# Fitting a minibinder to cyclic pyranopterin monophosphate synthase

How can a small protein cover greasy helices, satisfy the backbone of an exposed strand and accommodate the charges around them? This site on bacterial cyclic pyranopterin monophosphate synthase poses that problem for a 65-residue minibinder.

Target sequence: MKGFTHFDSEGRAKMVDVTGKRMTKRSATATGTIFMKQETLNLIEKRRIVKGDVVTVAKIAGIMGAKRVSELIPLTHPIKITGCDMDFQFLRRGVSRQKGEAGVKITARAKTKDATGCEMEALFAVACAALTIYDMCKAVEKEMMIGDICLLEKSGGKSGRYIKR

Starting binder: MKKILSEVVRAGDDRLMVRILEELPDGSYRILLSVEFPPSVSEEKVIKFRKKLAEQFEKVVEENS

Modelled complex:
Amino acid sequence: MKGFTHFDSEGRAKMVDVTGKRMTKRSATATGTIFMKQETLNLIEKRRIVKGDVVTVAKIAGIMGAKRVSELIPLTHPIKITGCDMDFQFLRRGVSRQKGEAGVKITARAKTKDATGCEMEALFAVACAALTIYDMCKAVEKEMMIGDICLLEKSGGKSGRYIKR
Amino acid sequence: MKKILSEVVRAGDDRLMVRILEELPDGSYRILLSVEFPPSVSEEKVIKFRKKLAEQFEKVVEENS
Repeated sequence: MKGFTHFDSEGRAKMVDVTGKRMTKRSATATGTIFMKQETLNLIEKRRIVKGDVVTVAKIAGIMGAKRVSELIPLTHPIKITGCDMDFQFLRRGVSRQKGEAGVKITARAKTKDATGCEMEALFAVACAALTIYDMCKAVEKEMMIGDICLLEKSGGKSGRYIKR
Repeated sequence: MKKILSEVVRAGDDRLMVRILEELPDGSYRILLSVEFPPSVSEEKVIKFRKKLAEQFEKVVEENS
């Protein structure tokens, strides 16, 4: 016979551990890059983009994006992130052509204490930050590309640790 | 205004991707943005992600038009 989810006459919580997920600390780290000409990157670094401080605005947009996507409601309750840290690294064209294109590498780490992980929040934070950089800089360069957005790492929960590579 | 499309595609192994495409003057499309998901993320979540991302992109484009 089927042996999961049984209710006795008192509805005892014996099934809680079988039917519910555990509330644990979870984190997820995502990264991505917006590729651009070195000249555009120089303008960002020197704060000569008319619409404002690109990195500061992108960080805010990414954090707000992470909170907004948490409205993808799980089956049982909404997910609340407890933190979202974002980091921006300027990738300059190397003196040798070994490094490839210039750009801004974006890393987001989302944290939660919940039954489900926060990988979607980390990924969306990177996407929103990259889109913000694109939008703020498109008057200067129209052919930027946003790529390599992926999960680097997650931890917590029963599925254990994931590290890309 | 140029046309923007979004899609879910398979990334070669068991992974799914979301892509945003921009129409070029010659009628072809280029990849503007791509996100790759680990295999542990269900297709249902990837589809919802695509929808949310497309909505975010439309807000960005419209506010600057």

All structures and binding effects here are computed, not measured. Each variant mutates the reference, the best binder so far. Initially, the binder's third strand pairs with target Ile146 and Ile149, while its helix lies across the target's helices.

## Arginine 30 to histidine, leucine 32 to phenylalanine

What do two rings do on the pairing strand?

The variant underperforms in silico. Phe32 adds packing against target Ile146, but His30 exchanges arginine's contact with target Glu143 and hydrogen bond to the Met144 backbone for contact with Met145. Binder Ser34 also loses its backbone pairing, so disrupted hydrogen bonding may outweigh the added packing.

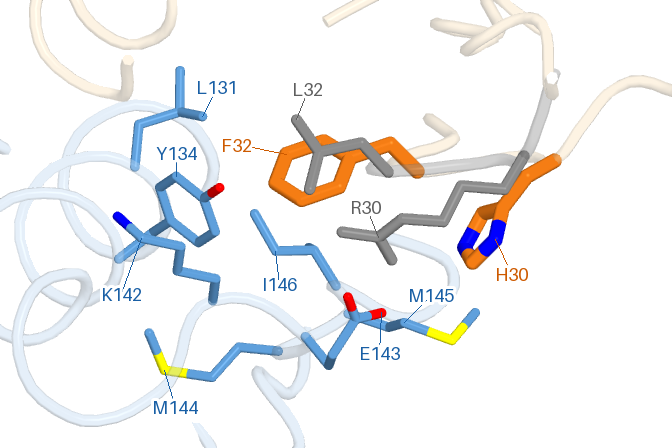
Leucine 32 to phenylalanine and arginine 30 to histidine, old side chains gray and new orange, with target Tyr134, Glu143 and Ile146 in blue. Dashes in these pictures mark polar contacts in a single prediction; the text follows the consensus of the predictions, so the two can differ.

## Phenylalanine 37 to leucine, lysine 48 to arginine, leucine 53 to glutamine, glutamine 56 to methionine

How does redistributing polar and nonpolar groups play out?

The modelled interaction gets much weaker, and no reliable binding arrangement emerges. In the reference, Phe37 covers target Met120 and Leu123, and Leu53 meets target Phe124. Eroding that hydrophobic cover is one possible cause.

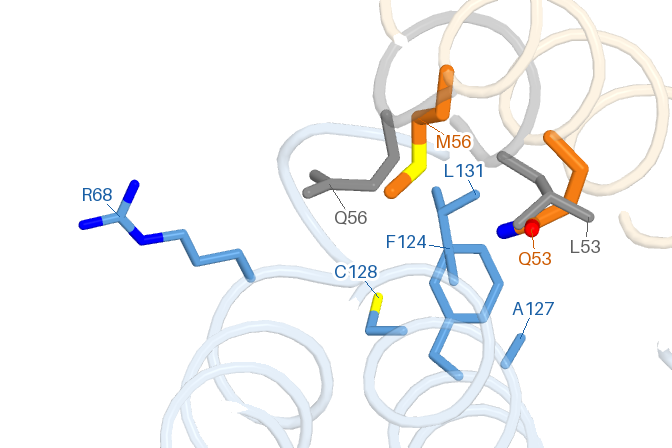
Glutamine 56 to methionine and leucine 53 to glutamine, near target Arg68, Phe124 and Cys128.

## Lysine 2 to methionine, lysine 52 to glutamate

What follows from replacing these positive charges?

The pair is expected to enhance affinity and becomes the reference. Glu52 keeps lysine's packing against target Leu72 and Phe124, while Met2 grazes target Tyr134. Binder Glu44 gains contact with target Leu75, and binder Lys45 with target Ile73 and Met120. The helix may sit better, though neither mutation is tested alone.

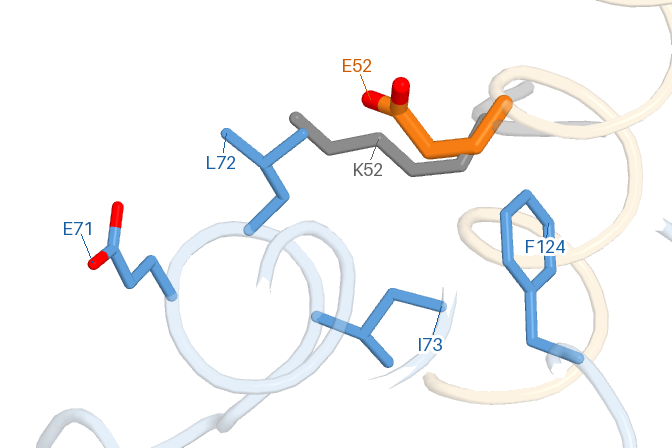
Lysine 52 to glutamate, beside target Leu72 and Phe124.

## Lysine 48 to glutamate

Does reversing this helix charge matter?

It is predicted to be tolerated, and the reference stays. Lysine rests against target Ile73, whereas glutamate finds no lasting partner, suggesting that this contact is dispensable.

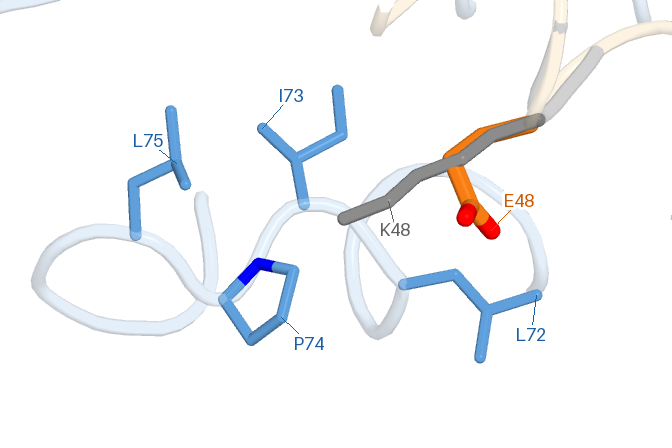
Lysine 48 to glutamate, near target Ile73 and Pro74.

## Leucine 33 to phenylalanine, glutamate 36 to lysine, valine 60 to isoleucine, asparagine 64 to aspartate

How do extra bulk and altered charges combine?

The predicted effect is strongly negative. Phe33 and Ile60 touch more of the target, but position 36 loses its salt bridge to target Lys164, and Asp64 gives up asparagine's hydrogen bonds to target Lys51 and Asp135. These polar losses may outweigh the packing.

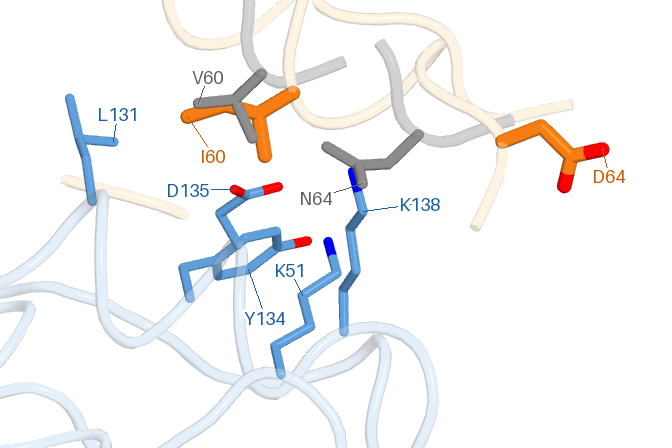
Valine 60 to isoleucine and asparagine 64 to aspartate, with target Lys51, Asp135 and Lys138.

## Leucine 53 to methionine, asparagine 64 to arginine

What do longer side chains do here?

Predicted binding is about the same, so neither is kept. Met53 covers target Phe124 and Ala127 as leucine does. Arg64 still touches target Lys138 but loses asparagine's hydrogen bonds, which may be inessential or offset by new contacts elsewhere.

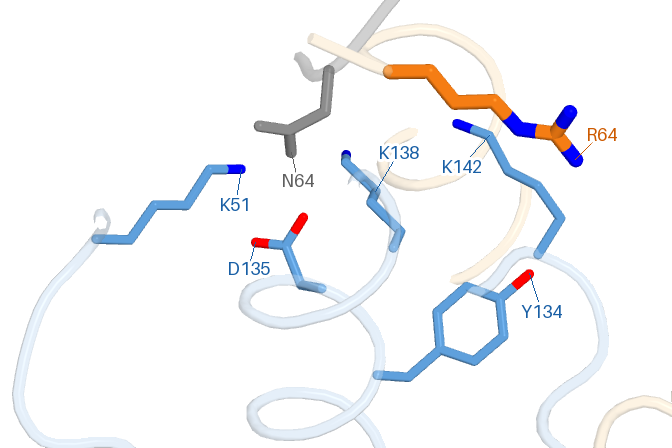
Asparagine 64 to arginine, near target Asp135, Lys138 and Lys142.

## Arginine 30 to alanine, lysine 45 to arginine, glutamine 56 to leucine, asparagine 64 to glycine

What happens when these scattered polar residues change together?

The combination is predicted to be severely damaging, and the binder cannot be placed with confidence. Alanine cannot reproduce Arg30's hydrogen bond to the target Lys142 backbone, and glycine removes the Asn64 side chain, but the cause remains unresolved.

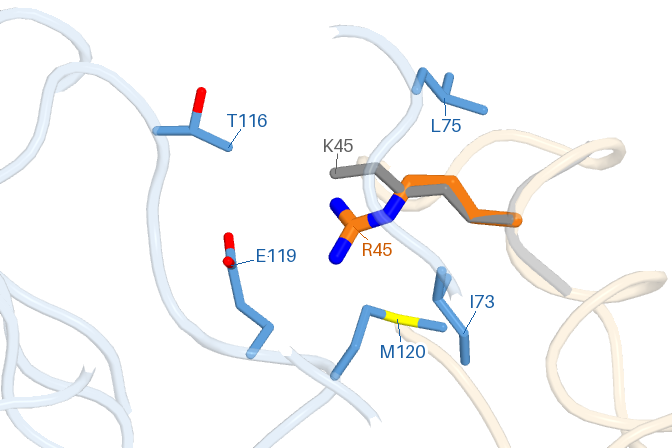
Lysine 45 to arginine, overlaid on the reference's pose, near target Ile73, Leu75 and Met120.

## Leucine 32 to lysine

How does a charge fare in place of this strand leucine?

It outperforms in silico and is carried forward. Lys32 preserves backbone pairing with target Ile146, adds packing against Tyr134, and hydrogen-bonds to the target backbone at Lys142 and Met144. Lysine probably fits because its hydrocarbon stem can lie against the ring while its amine reaches the loop's carbonyls.

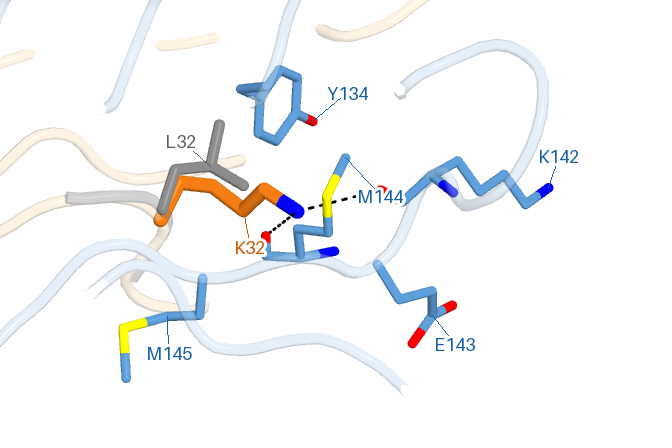
Leucine 32 to lysine, with target Tyr134, Lys142 and Met144.

## Serine 34 to leucine, glutamate 44 to methionine, lysine 45 to methionine, phenylalanine 49 to leucine

What comes of using leucine and methionine at these positions?

The variant is expected to reduce affinity sharply. Leu34 keeps serine's backbone pairing, but both methionines lose contact with target Leu75, and Leu49 lacks phenylalanine's reach to target Ile73 and Leu123. Greasier residues at 44 and 45 apparently do not guarantee packing.

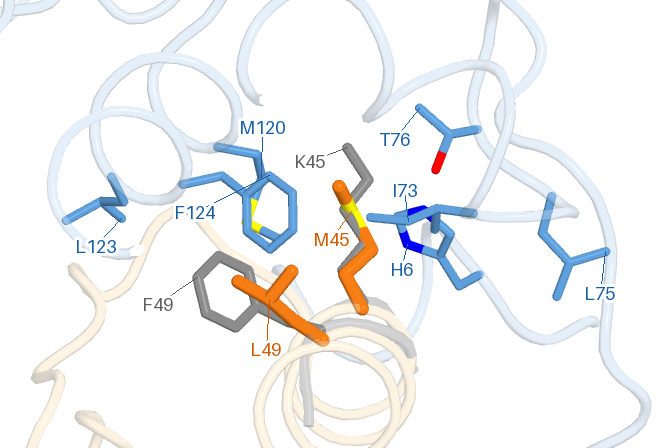
Phenylalanine 49 to leucine and lysine 45 to methionine, near target Ile73, Leu75 and Leu123.

## Phenylalanine 37 to alanine

What does removing this ring do?

The modelled interaction gets weaker. Alanine cannot reach target Met120 and Leu123, which phenylalanine covers. Binder Pro38 picks up contact with target Leu123, apparently without making up for the ring.

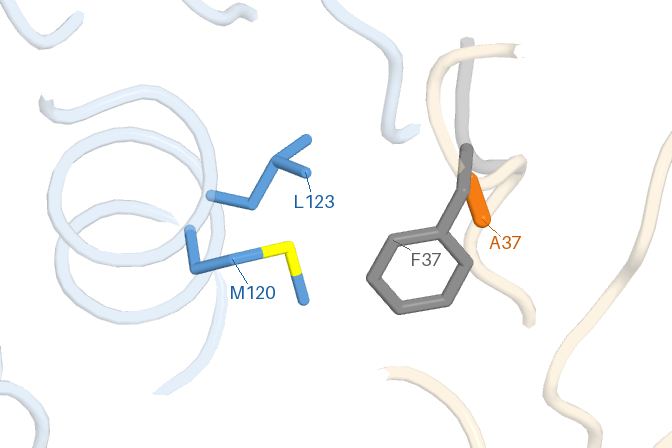
Phenylalanine 37 to alanine, beside target Met120 and Leu123.

## Phenylalanine 37 to histidine, phenylalanine 57 to tyrosine

How do more polar rings compare?

Their predicted effect is negative. His37 retains target Leu123 but loses Met120, while Tyr57 still meets target Leu131. Together with the alanine result, this suggests that position 37 prefers a large nonpolar group, although Tyr57 may contribute.

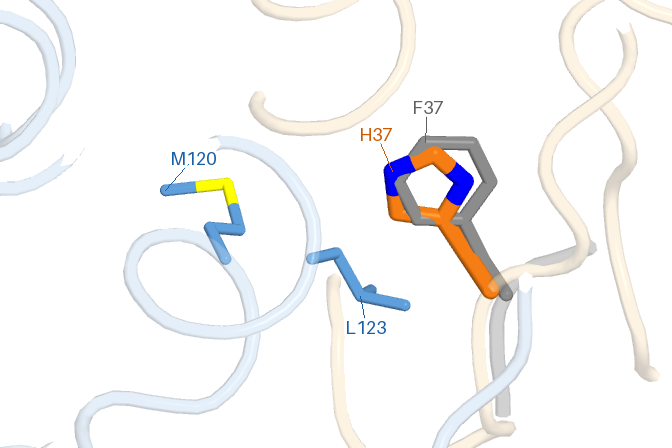
Phenylalanine 37 to histidine, beside target Met120 and Leu123.

## Isoleucine 4 to leucine, leucine 33 to methionine, lysine 48 to glutamate, glutamate 62 to lysine

What results from mixing conservative swaps with charge reversals?

The set is predicted to be advantageous and becomes the reference. Met33 adds target Ala127 to leucine's contacts with Leu131 and Ile146, and position 48 shifts from target Ile73 to Pro74. Binder Leu4 and Lys62 make no persistent target contact. Methionine's flexible fit is a plausible but unisolated explanation.

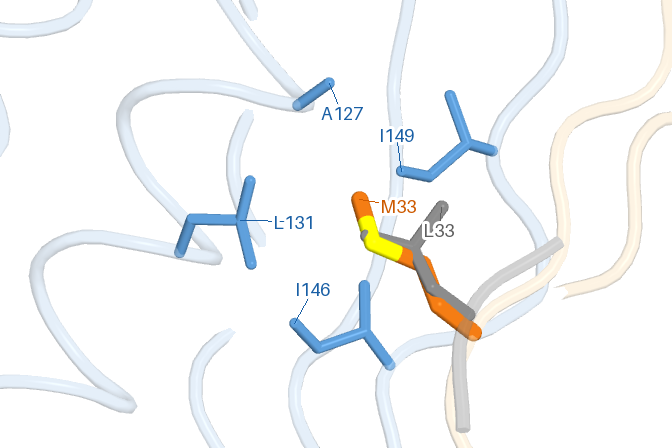
Leucine 33 to methionine, among target Ala127, Leu131 and Ile146.

## Glutamate 48 to asparagine

Does a neutral amide behave differently?

Expected affinity is essentially unchanged, and glutamate stays. Asn48 keeps the contact with target Pro74 and adds a hydrogen bond to its backbone, which may merely replace one made with water.

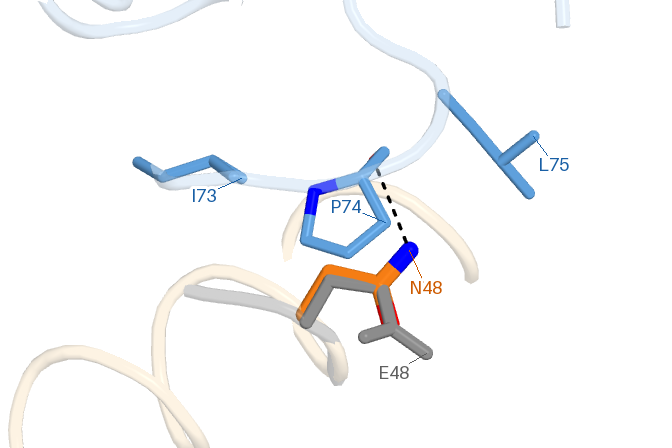
Glutamate 48 to asparagine, near target Pro74.

## Arginine 30 to asparagine, glutamate 36 to lysine, glutamate 48 to arginine, valine 60 to proline

How does the binder respond to altered charges and a proline?

It underperforms badly in silico. Positions 30 and 36 lose their salt bridges to target Glu143 and Lys164, respectively. Pro60 loses valine's contacts with target Tyr134, Asp135 and Lys138, perhaps because proline distorts the helix.

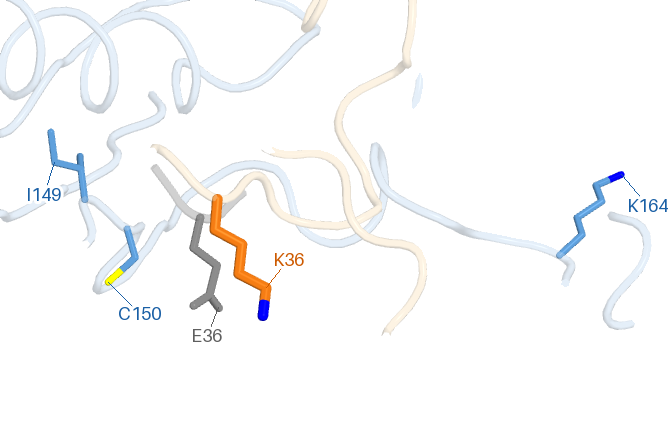
Glutamate 36 to lysine, with target Ile149 and Lys164.

## Serine 34 to aspartate

What does an acid do midway along the strand?

The predicted effect is neutral, leaving the reference in place. Both residues pair with target Ile146 through the backbone, which probably makes the side chain less important.

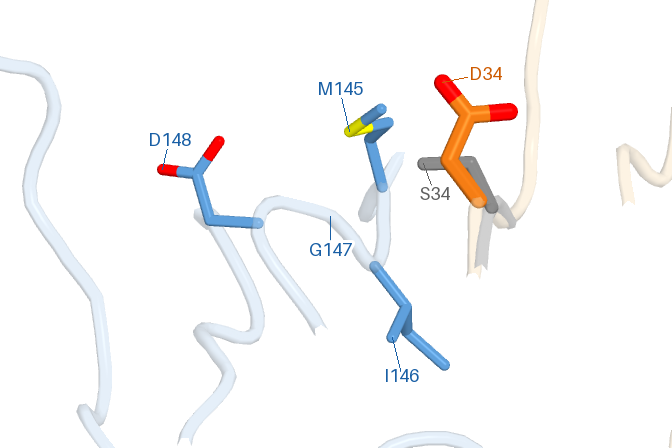
Serine 34 to aspartate, near target Ile146 and Asp148.

## Isoleucine 31 to valine, methionine 33 to leucine, valine 35 to tyrosine, valine 60 to leucine

What follows from resizing these hydrophobic residues?

The modelled interaction becomes far weaker, with no dependable picture of the complex. Leu33 already occurs in earlier references, so suspicion falls more on crowding where Val35 meets target Ile149 or Val60 meets target Tyr134 and Asp135. Contacts cannot confirm this.

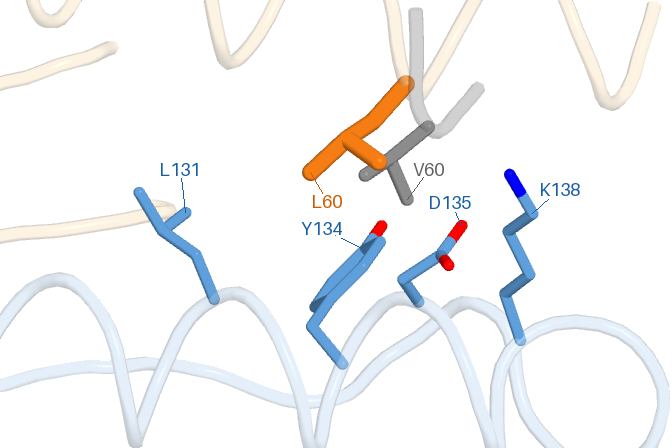
Valine 60 to leucine, near target Tyr134, Asp135 and Lys138.

## What this target wants

The best design carries methionine 2, leucine 4, lysine 32, methionine 33, glutamate 48, glutamate 52 and lysine 62. It far outperforms the start in silico, with a confidently modelled interface.

Final binder: MMKLLSEVVRAGDDRLMVRILEELPDGSYRIKMSVEFPPSVSEEKVIEFRKELAEQFEKVVKENS

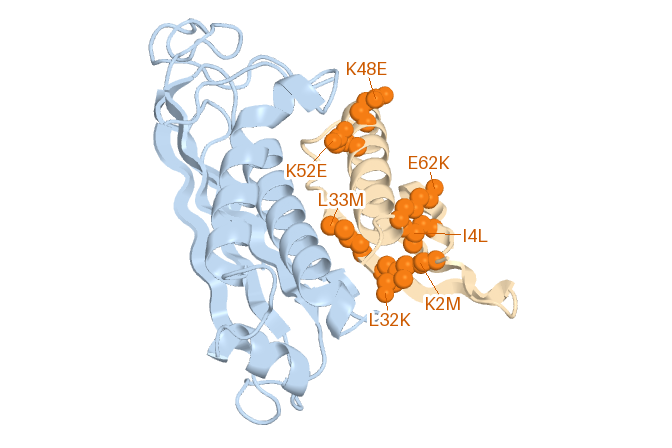
The final complex, target pale blue and binder pale orange, with side chains that differ from the start as orange spheres.

The predictions favor a binder strand whose backbone at 32, 34 and 36 pairs with target Ile146 and Ile149. Single mutations most clearly support lysine at 32, reaching the target loop's backbone, and phenylalanine at 37, covering target Met120 and Leu123.

Combined mutations point less directly to flexible methionine at 33, aromatic phenylalanine at 49, compact valines at 35 and 60, glutamate at 52, and salt bridges from binder Arg30 and Glu36. Binder positions 34 and 48 accept some polar alternatives.

The predictions argue against stripping the ring from 37 and, more tentatively, against lysine at 36, proline at 60, or polar replacements facing the target's hydrophobic patch.